Mutating an antibody Fv against an Alba-like domain protein

The target was a DNA/RNA-binding protein with an Alba-like domain, from a flowering plant (Magnoliopsida). Its site combined a helical surface with an alanine-rich stretch leading into the acidic C-terminal tail.

Target sequence: MSGDKAVVQAGGDAQQQKPGAGNRIQVSSSKKPLFFYVNLAKRYMQQHGDVELSALGLAISTVVTIAEILKNNDFAVEKKIRTSTVEISDEMRGRSIQKAKIEILLGKTDKFDELMAASAGEATAGDSEEQS

Starting Fv: VH: QVQLQQSDAELVKPGASVKISCKASGYTFTSAAIHWAKQKPEQGLEWIGYIYPKTGSTKYNEKFKGKATLTADKSSSTAYMQLNSLTSEDSAVYFCKRGQLDHWGQGTTLTVSS VL: DIQMTQSPASLSVSVGETVTITCRASENVLYQVAWYQQKQGKSPQLLVYAASSLADGVPSRFSGSGSGTQYSLKINSLQSEDFGSYYCQHYKGGYVTFGGGTRLEIK

The two are predicted to dock like this:
């Protein structure tokens, strides 16, 4: 633990500060339905105000579709898009592979709470709409 | 168990107004919007709009602006739809529902007849 | 306004057959399509949402598919309790539009 100052604060690598908010969704080539991700993103925006979606390669189209659904239903505004090329180590083949990457930060709209209420009953994330 | 109980069938004359009620139970009334739909025997289903009981905010199908007025009473967990200036074209079964997909009320038949 | 054009308007089929009902949206609805079954005198019952997700308690002989502007409901091995009316619905953009319906009659 070198330096309590270096560890503790605002600078940014605070190991014992609050864990990240859990507002990031990495979309992979998993077999999860599209609306699993859509509804997970809604829950993260409800809990945290924002959600960050990310994907590599072929999963980029899925992330874009998720973002478009959320924007077209007026749940979200697009705050930031980052694109990059990343190098992924492929130790099975002994080489590096370059993949395209996208990151999209979405923030909830002023109408988010109303639209969540209007869309209540979509069967994905359980029954939070049935609780007091 | 979520339930939406609608008011009884109505027989009314042209030009009158009617107010159909939808009493909700089995969930927190302010946590979900109440949607309304119209069904004529020969034409299927039409969406009328919704009300968000927490704020009183509404959204309407443009076709029904001026015809329908949606309100909610939080203290009785009841949503209402008022239909004005009734004509024979308003004769239909009207449904309330929780959210945009599921939990329909049983329907209220409105007959507009002279 | 997004229109939903549903076909056919009616079908007469035998138990055990497979049927397909289609809906065409006037613009891309991004998988935001639901299908309902309605028995005479009853409220509609949700079968499918998000184009292909089966609602709880719906038999696996029902399935939904499609993308963009074209969506379908398929009923495999039709049972006698499947007769009634079927409706598609989009819910894109916070608005709802229903298709014109399909009356399914059992021979």
């Amino acid at each position: 633990m070198s330096g309590d100052k270096a560890v503790v604060q605002a600078g940014g690598d605070a190991q014992q500060q609050k864990p990240g908010a859990g507002n990031r969704i990495q979309v992979s080539s998993s077999k999860k339905p599209l609306f699993f991700y859509v509804n997970l993103a809604k829950r993260y925006m409800q809990q945290h105000g924002d959600v960050e979606l990310s994907a590599l390669g072929l999963a980029i189209s899925t992330v874009v579709t998720i973002a478009e659904i959320l924007k077209n239903n007026d749940f979200a505004v697009e705050k930031k898009i980052r694109t990059s090329t990343v190098e992924i180590s492929d130790e099975m083949r002994g080489r590096s592979i370059q993949k395209a990457k996208i990151e999209i930060l979405l923030g909830k709209t002023d109408k988010f709470d109303e639209l969540m209420a209007a869309s209540a009953g979509e069967a994905t994330a359980g029954d939070s709409e049935e609780q007091s | 168990q979520v339930q939406l109980q609608q008011s009884d069938a109505e027989l009314v004359k042209p030009g009158a107004s009617v107010k159909i009620s939808c009493k909700a139970s089995g969930y927190t009334f302010t946590s979900a919007a109440i949607h309304w739909a119209k069904q004529k025997p020969e034409q299927g289903l039409e969406w009328i709009g919704y009300i968000y009981p927490k704020t009183g905010s509404t959204k309407y199908n443009e076709k029904f602006k001026g015809k329908a007025t949606l309100t909610a009473d939080k203290s009785s967990s009841t949503a209402y739809m008022q239909l004005n200036s009734l004509t024979s074209e308003d004769s239909a079964v009207y449904f309330c529902k929780r959210g945009q997909l599921d939990h329909w009320g049983q329907g209220t038949t409105l007959t507009v007849s002279s | 306004d997004i229109q939903m054009t549903q076909s056919p308007a009616s079908l007469s089929v035998s138990v055990g057959e497979t049927v397909t009902i289609t809906c065409r949206a006037s613009e891309n609805v991004l998988y935001q399509v639901a299908w309902y079954q309605q028995k005479q005198g009853k409220s509609p019952q949700l079968l499918v949402y998000a184009a292909s997700s089966l609602a709880d308690g719906v038999p696996s002989r029902f399935s939904g598919s499609g993308s963009g502007t074209q969506y379908s409901l398929k009923i495999n091995s039709l049972q006698s309790e499947d007769f009634g009316s079927y409706y598609c619905q989009h819910y894109k953009g916070g608005y709802v539009t229903f298709g014109g319906g399909t009356r399914l009659e059992i021979k």

All structures and binding outcomes were computed, not measured. Binder residues carry H: (heavy) or L: (light) and are numbered sequentially along each chain; target residues have no prefix.

The first variant was H:A32W/H:H103K/L:Y31I/L:A50V. H:Ala32 had grazed Ala117 and Ala120, H:His103 had no stable contact, L:Tyr31 lay against Leu34 and Thr65, and L:Ala50 against Phe35. The mutations made predicted binding weaker. The tryptophan reached Ala120, Gly121 and Glu129, and both new light-chain residues met Phe35. Losing the tyrosine's contacts, and that of L:Leu30 with Glu68, may have outweighed this.

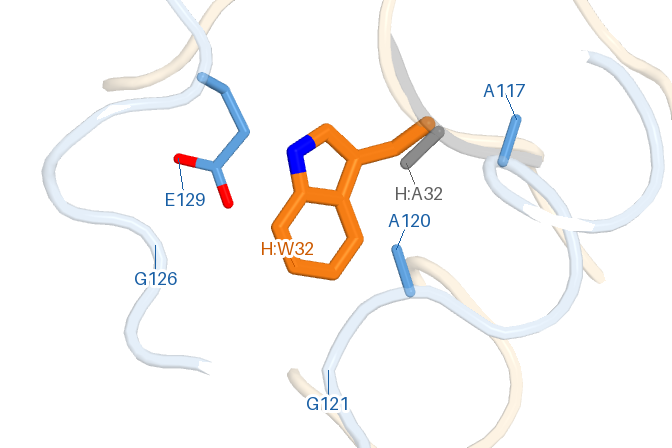
H:A32W near Ala120, Gly121 and Glu129, with the old side chain gray, the new one orange and target residues blue. Here and below, any dashes link polar atoms that lie close in one sampled model; the text counts only contacts that most of the models share.

In H:Y50S/L:Y31H/L:K92R, H:Tyr50 had hydrogen-bonded to Glu114 and covered Ala118, L:Tyr31 had met Leu34 and Thr65, and L:Lys92 had touched Asn72. The computed consequence for complex formation was a large loss. No reliable pose emerged, so the removal of tyrosine packing was only a suspected cause.

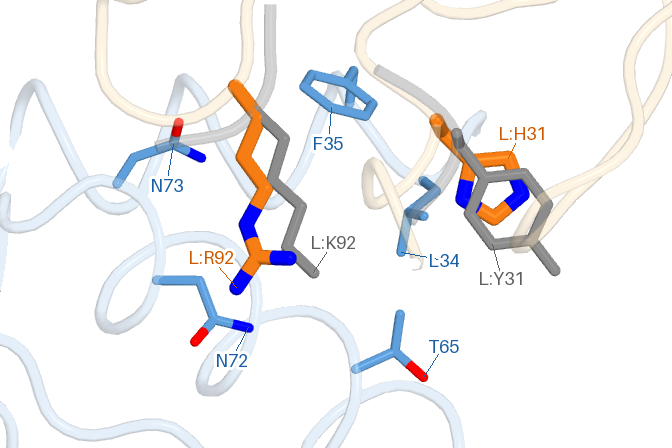
L:Y31H/L:K92R laid onto the earlier pose, near Leu34, Thr65 and Asn72.

H:A32E alone replaced the alanine bordering Ala117 and Ala120. This binder was modelled as a far weaker hit than the working design. The glutamate rested on Ala120, and L:Leu30 lost Glu68. A carboxylate probably suited the nearby acidic tail poorly, though the contacts did not explain so large a drop.

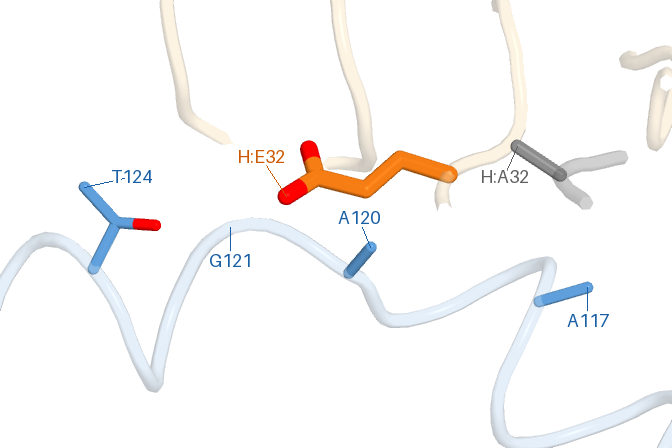
H:A32E with Ala117, Ala120, Gly121 and Thr124.

Next came H:Y27W/H:Y52H/L:L30F. H:Tyr27 had no regular partner, H:Tyr52 had covered Asp113, Glu114 and Ala117, and L:Leu30 had spanned Glu68, Ile69 and Asn72. The set weakened predicted binding. The histidine kept only Ala117 and the phenylalanine only Asn72. Glu114 gained a salt bridge to H:Lys59 but lost its hydrogen bond to H:Ser57, and the bridge apparently could not offset the thinner interface.

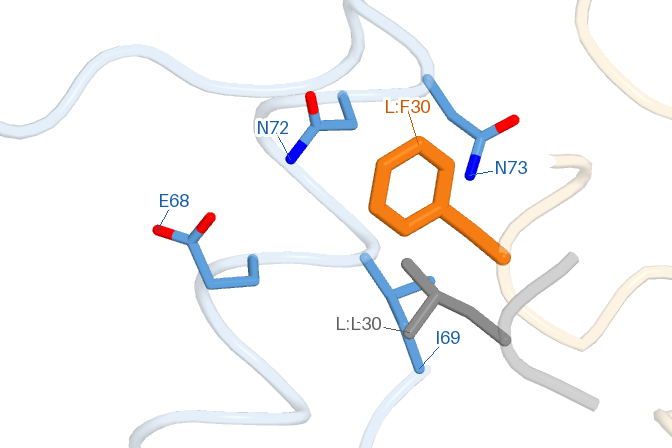
L:L30F beside Glu68, Ile69 and Asn72.

H:A32K/H:Y52V/L:L30N changed the alanine near Ala120, the tyrosine over Asp113, Glu114 and Ala117, and the leucine on Glu68, Ile69 and Asn72. Complex formation suffered a large predicted loss. The binder could not be placed with confidence, leaving no contacts to interpret.

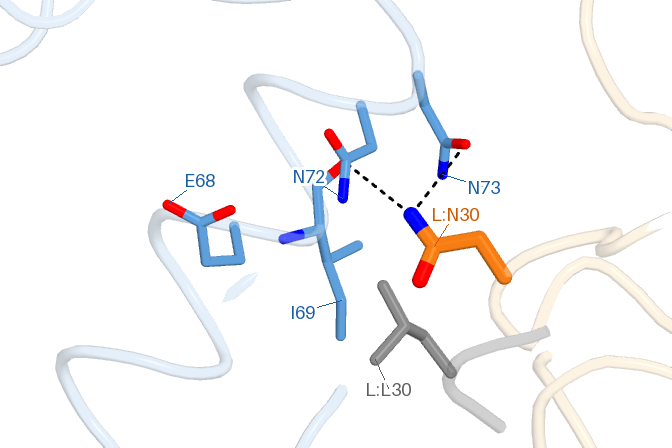
L:L30N with Glu68, Ile69, Asn72 and Asn73.

H:L101A shortened a CDR-H3 leucine that had leaned on Glu122. The result was a stronger predicted hit and became the working design. The alanine only brushed Ala120 and Gly121, but the pose shifted. H:Gln100 gave up Ala118 and Ser119 to pack against Met116 and Ala117 and hydrogen-bond to the Met116 backbone. Removing bulk probably let the loop settle against the end of that helix.

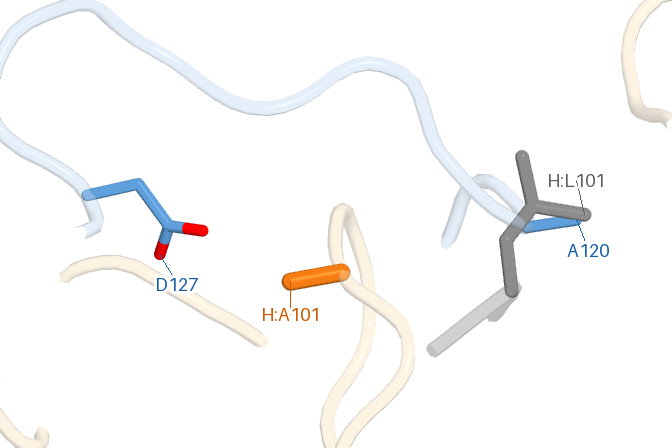
H:L101A near Ala120 and Asp127, with the old binder laid onto the new pose.

In H:A33V/L:L30Y/L:A50T, H:Ala33 had touched Ala118 and bonded backbone to backbone with Ala117. L:Leu30 by now rested only on Ile69, and L:Ala50 skimmed Asn39. The mutations made computed binding stronger and were carried forward. The valine kept the alanine's contacts and added packing against Ala117, the tyrosine spanned Glu68, Ile69 and Asn72, and the threonine met Phe35. Fuller coverage of the helices likely helped, though no mutation could be credited alone.

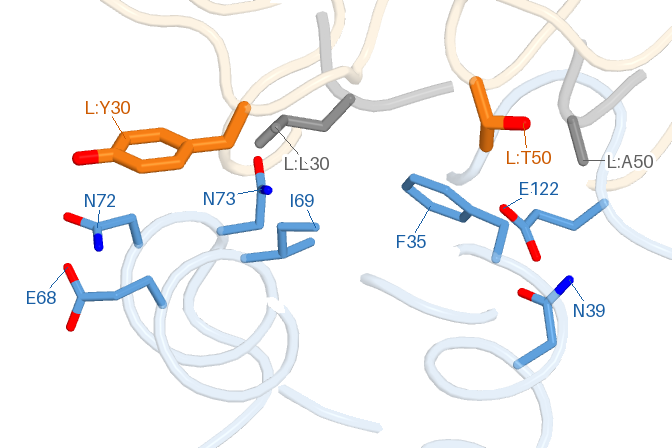
L:L30Y/L:A50T with Phe35, Glu68, Ile69 and Asn72.

H:A32S/H:Q100R/L:V29I/L:T50A followed. H:Ala32 had grazed Ala117, and L:Val29 Asn73. H:Gln100 had lain on Ala117 with a backbone bond to Glu122, and L:Thr50 had sat on Phe35. Predicted complex formation showed about no difference, and the variant was set aside. The arginine packed along Met116 and Ala117 and bonded to the Met116 backbone, suggesting that another long polar side chain could serve. The other positions kept their partners.

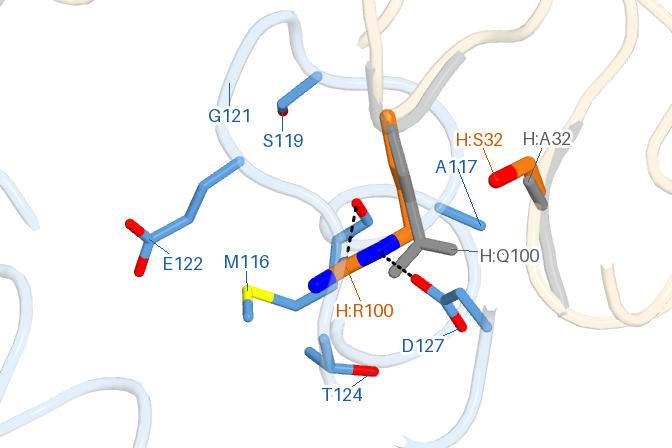
H:Q100R/H:A32S near Met116, Ala117 and Glu122.

Before H:Y27H/H:T28A/H:G99A, H:Tyr27 and H:Thr28 had made glancing contact around Asp127, and H:Gly99 along Ala117 to Gly121. The binder was a comparable hit in the prediction and was not kept. H:Ala99 pressed on Ala118 while H:Tyr52 lost Asp113, perhaps an even trade.

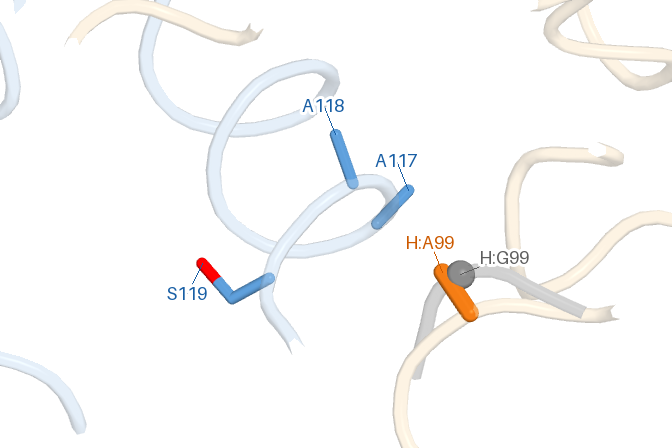
H:G99A beside Ala117, Ala118 and Ser119.

In L:Y30F/L:Y49I/L:Y91N/L:G94D, L:Tyr30 had covered Glu68, Ile69 and Asn72, L:Tyr49 Ala120 and Gly121, and L:Tyr91 Ala120, while L:Gly94 had skimmed Leu115. Modelled binding was about unchanged, so the working design stood. The phenylalanine kept the same partners, but L:Ile49 and L:Asn91 hardly reached the target. In a shifted pose, L:Asp94 formed a salt bridge with Lys111, which may have balanced the lost packing despite the like charge of nearby Glu114.

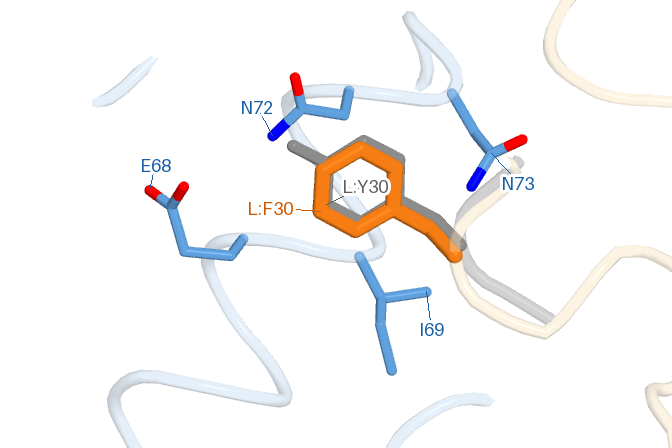
L:Y30F with Glu68, Ile69 and Asn72.

The next variant was H:Y52S/H:R98P/H:A101T/L:A55Y. H:Tyr52 had covered Asp113, Glu114 and Ala117, H:Arg98 had a salt bridge to Asp127, H:Ala101 had brushed Gly121 and Thr124, and L:Ala55 had no lasting contact. The predicted consequence for complex formation was a gain, and this became the working design. The new residues touched the target faintly at most, but H:Lys97 now bonded to the Ala120 backbone and H:Gln100 packed against Glu122. The benefit was plausibly indirect, through a reshaped CDR-H3.

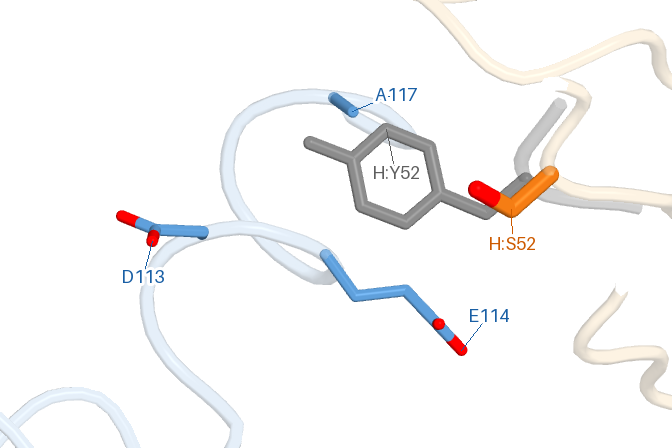
H:Y52S near Asp113, Glu114 and Ala117.

H:Y50F/H:K97S/L:Y30A removed the hydroxyl bonded to Glu114, the lysine bonded to Ala120 and the ring lying on Asn72. This binder was computed to be a far weaker hit. H:Phe50 kept its packing without the hydrogen bond, H:Ser97 found no stable partner, and L:Ala30 retained only a backbone bond to Asn73. H:Gln100 also lost its bonds to Met116 and Ser119. Any of these losses could have contributed.

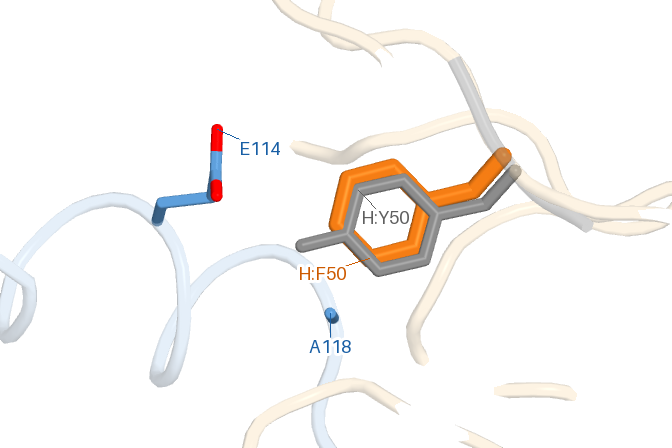
H:Y50F with Glu114 and Ala118.

L:Y30I changed only the tyrosine that had rested on Asn72 and bonded through its backbone to Asn73. It made predicted binding weaker. The isoleucine kept that bond and touched Ile69, Asn72 and Asn73, but neighbouring L:Tyr31 lost Leu34. A flat ring may have seated CDR-L1 better than a branched side chain did.

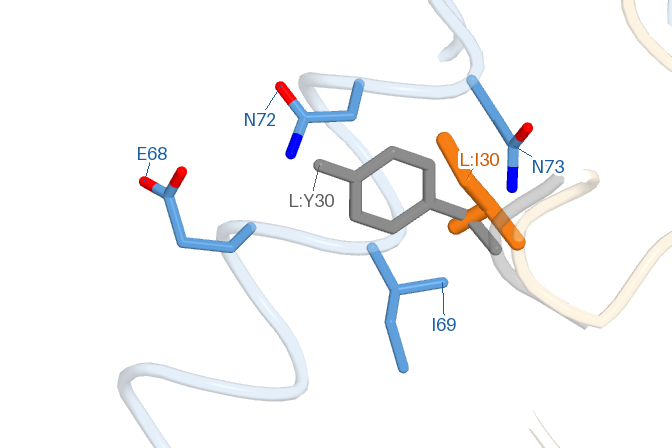
L:Y30I beside Ile69, Asn72 and Asn73.

H:T28Y enlarged a threonine with no consistent target contact. Modelled complex formation was essentially the same, and the mutation was dropped. H:Gln100 gained a hydrogen bond to Thr124, but the tyrosine found no partner, presumably because it lay outside the interface.

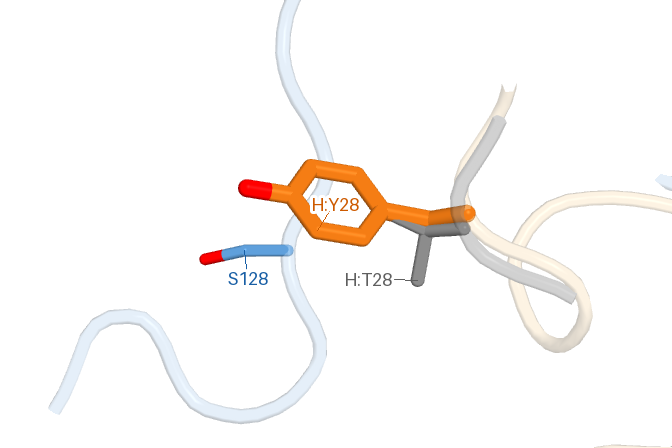
H:T28Y with Ser128.

H:Q100I replaced the glutamine that had bonded to the backbones of Met116 and Ser119 and packed against Met116, Ala117, Glu122 and Ala123. The binder was a weaker predicted hit than the working design. The pose moved, leaving the isoleucine on Ser119 with a backbone bond to Ala120, while H:Lys97, L:Tyr49 and L:Tyr91 lost contacts with the tail. Isoleucine's side chain cannot donate a hydrogen bond, which probably loosened the hold on the helix end.

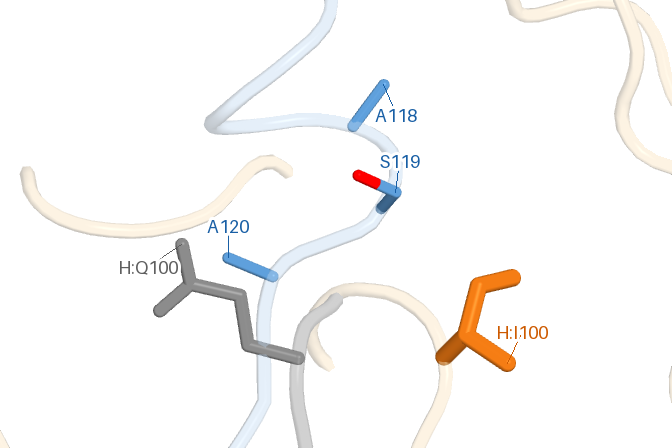
H:Q100I near Ala118, Ser119 and Ala120, with the old binder laid onto the new pose.

In H:S31T/H:S57G/L:Y49V/L:Y91I, H:Ser31 had hydrogen-bonded to Asp127 and H:Ser57 to Glu114. L:Tyr49 had lain on Gly121 and Glu122, and L:Tyr91 on Ser119 and Ala120. The mutations made computed binding much weaker. Every replacement was left with only glancing contact. Both tyrosines had earlier been replaced without net cost, so the serine bonds may have mattered, or the rings may have counted for more in this pose.

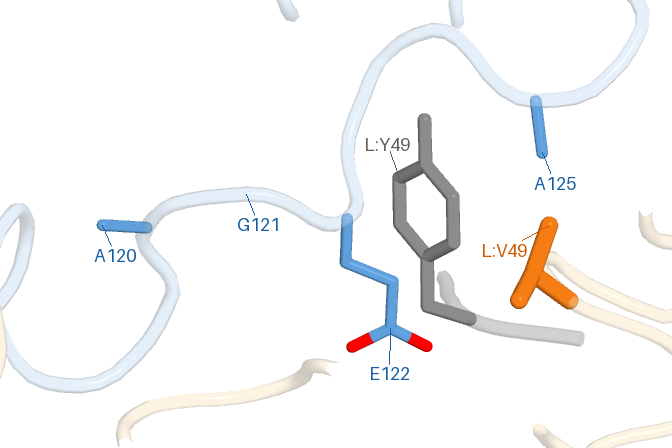
L:Y49V with Gly121, Glu122 and Ala125.

The best design overall carried H:A33V/H:Y52S/H:R98P/H:L101T/L:L30Y/L:A50T/L:A55Y and was predicted to bind far better than the start, with a confidently modelled interface.

Final Fv: VH: QVQLQQSDAELVKPGASVKISCKASGYTFTSAVIHWAKQKPEQGLEWIGYISPKTGSTKYNEKFKGKATLTADKSSSTAYMQLNSLTSEDSAVYFCKPGQTDHWGQGTTLTVSS VL: DIQMTQSPASLSVSVGETVTITCRASENVYYQVAWYQQKQGKSPQLLVYTASSLYDGVPSRFSGSGSGTQYSLKINSLQSEDFGSYYCQHYKGGYVTFGGGTRLEIK

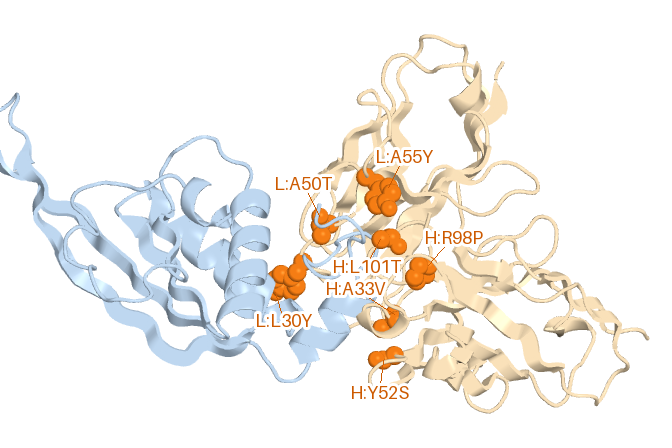
The whole final complex, with the target pale blue, the binder pale orange and side chains that differ from the start as orange spheres.

The predictions favored a binder that hydrogen-bonded to the helix ending at Ala118 and to the loop beyond it. H:Tyr50 and H:Ser57 offered hydroxyls to Glu114, and H:Ser31 one to Asp127. The main chain of H:Val33, along with H:His35 and H:Lys97, held the target backbone. Position H:100 did best with a long hydrogen-bond donor, glutamine or possibly arginine, and H:101 with a small residue such as alanine or threonine. On the light chain, the predictions favored an aromatic ring at L:30 against Asn72, supported by L:Gln32 on Asn73, L:Tyr31 and a small L:50 residue on Phe35, and L:Tyr49 and L:Tyr91 along Ser119 to Glu122.

Single mutations argued against glutamate at H:32, leucine at H:101 and isoleucine at H:100 or L:30. Combined mutations argued, less certainly, against large residues at H:32, replacing L:Tyr31 and removing the hydroxyls that faced Glu114.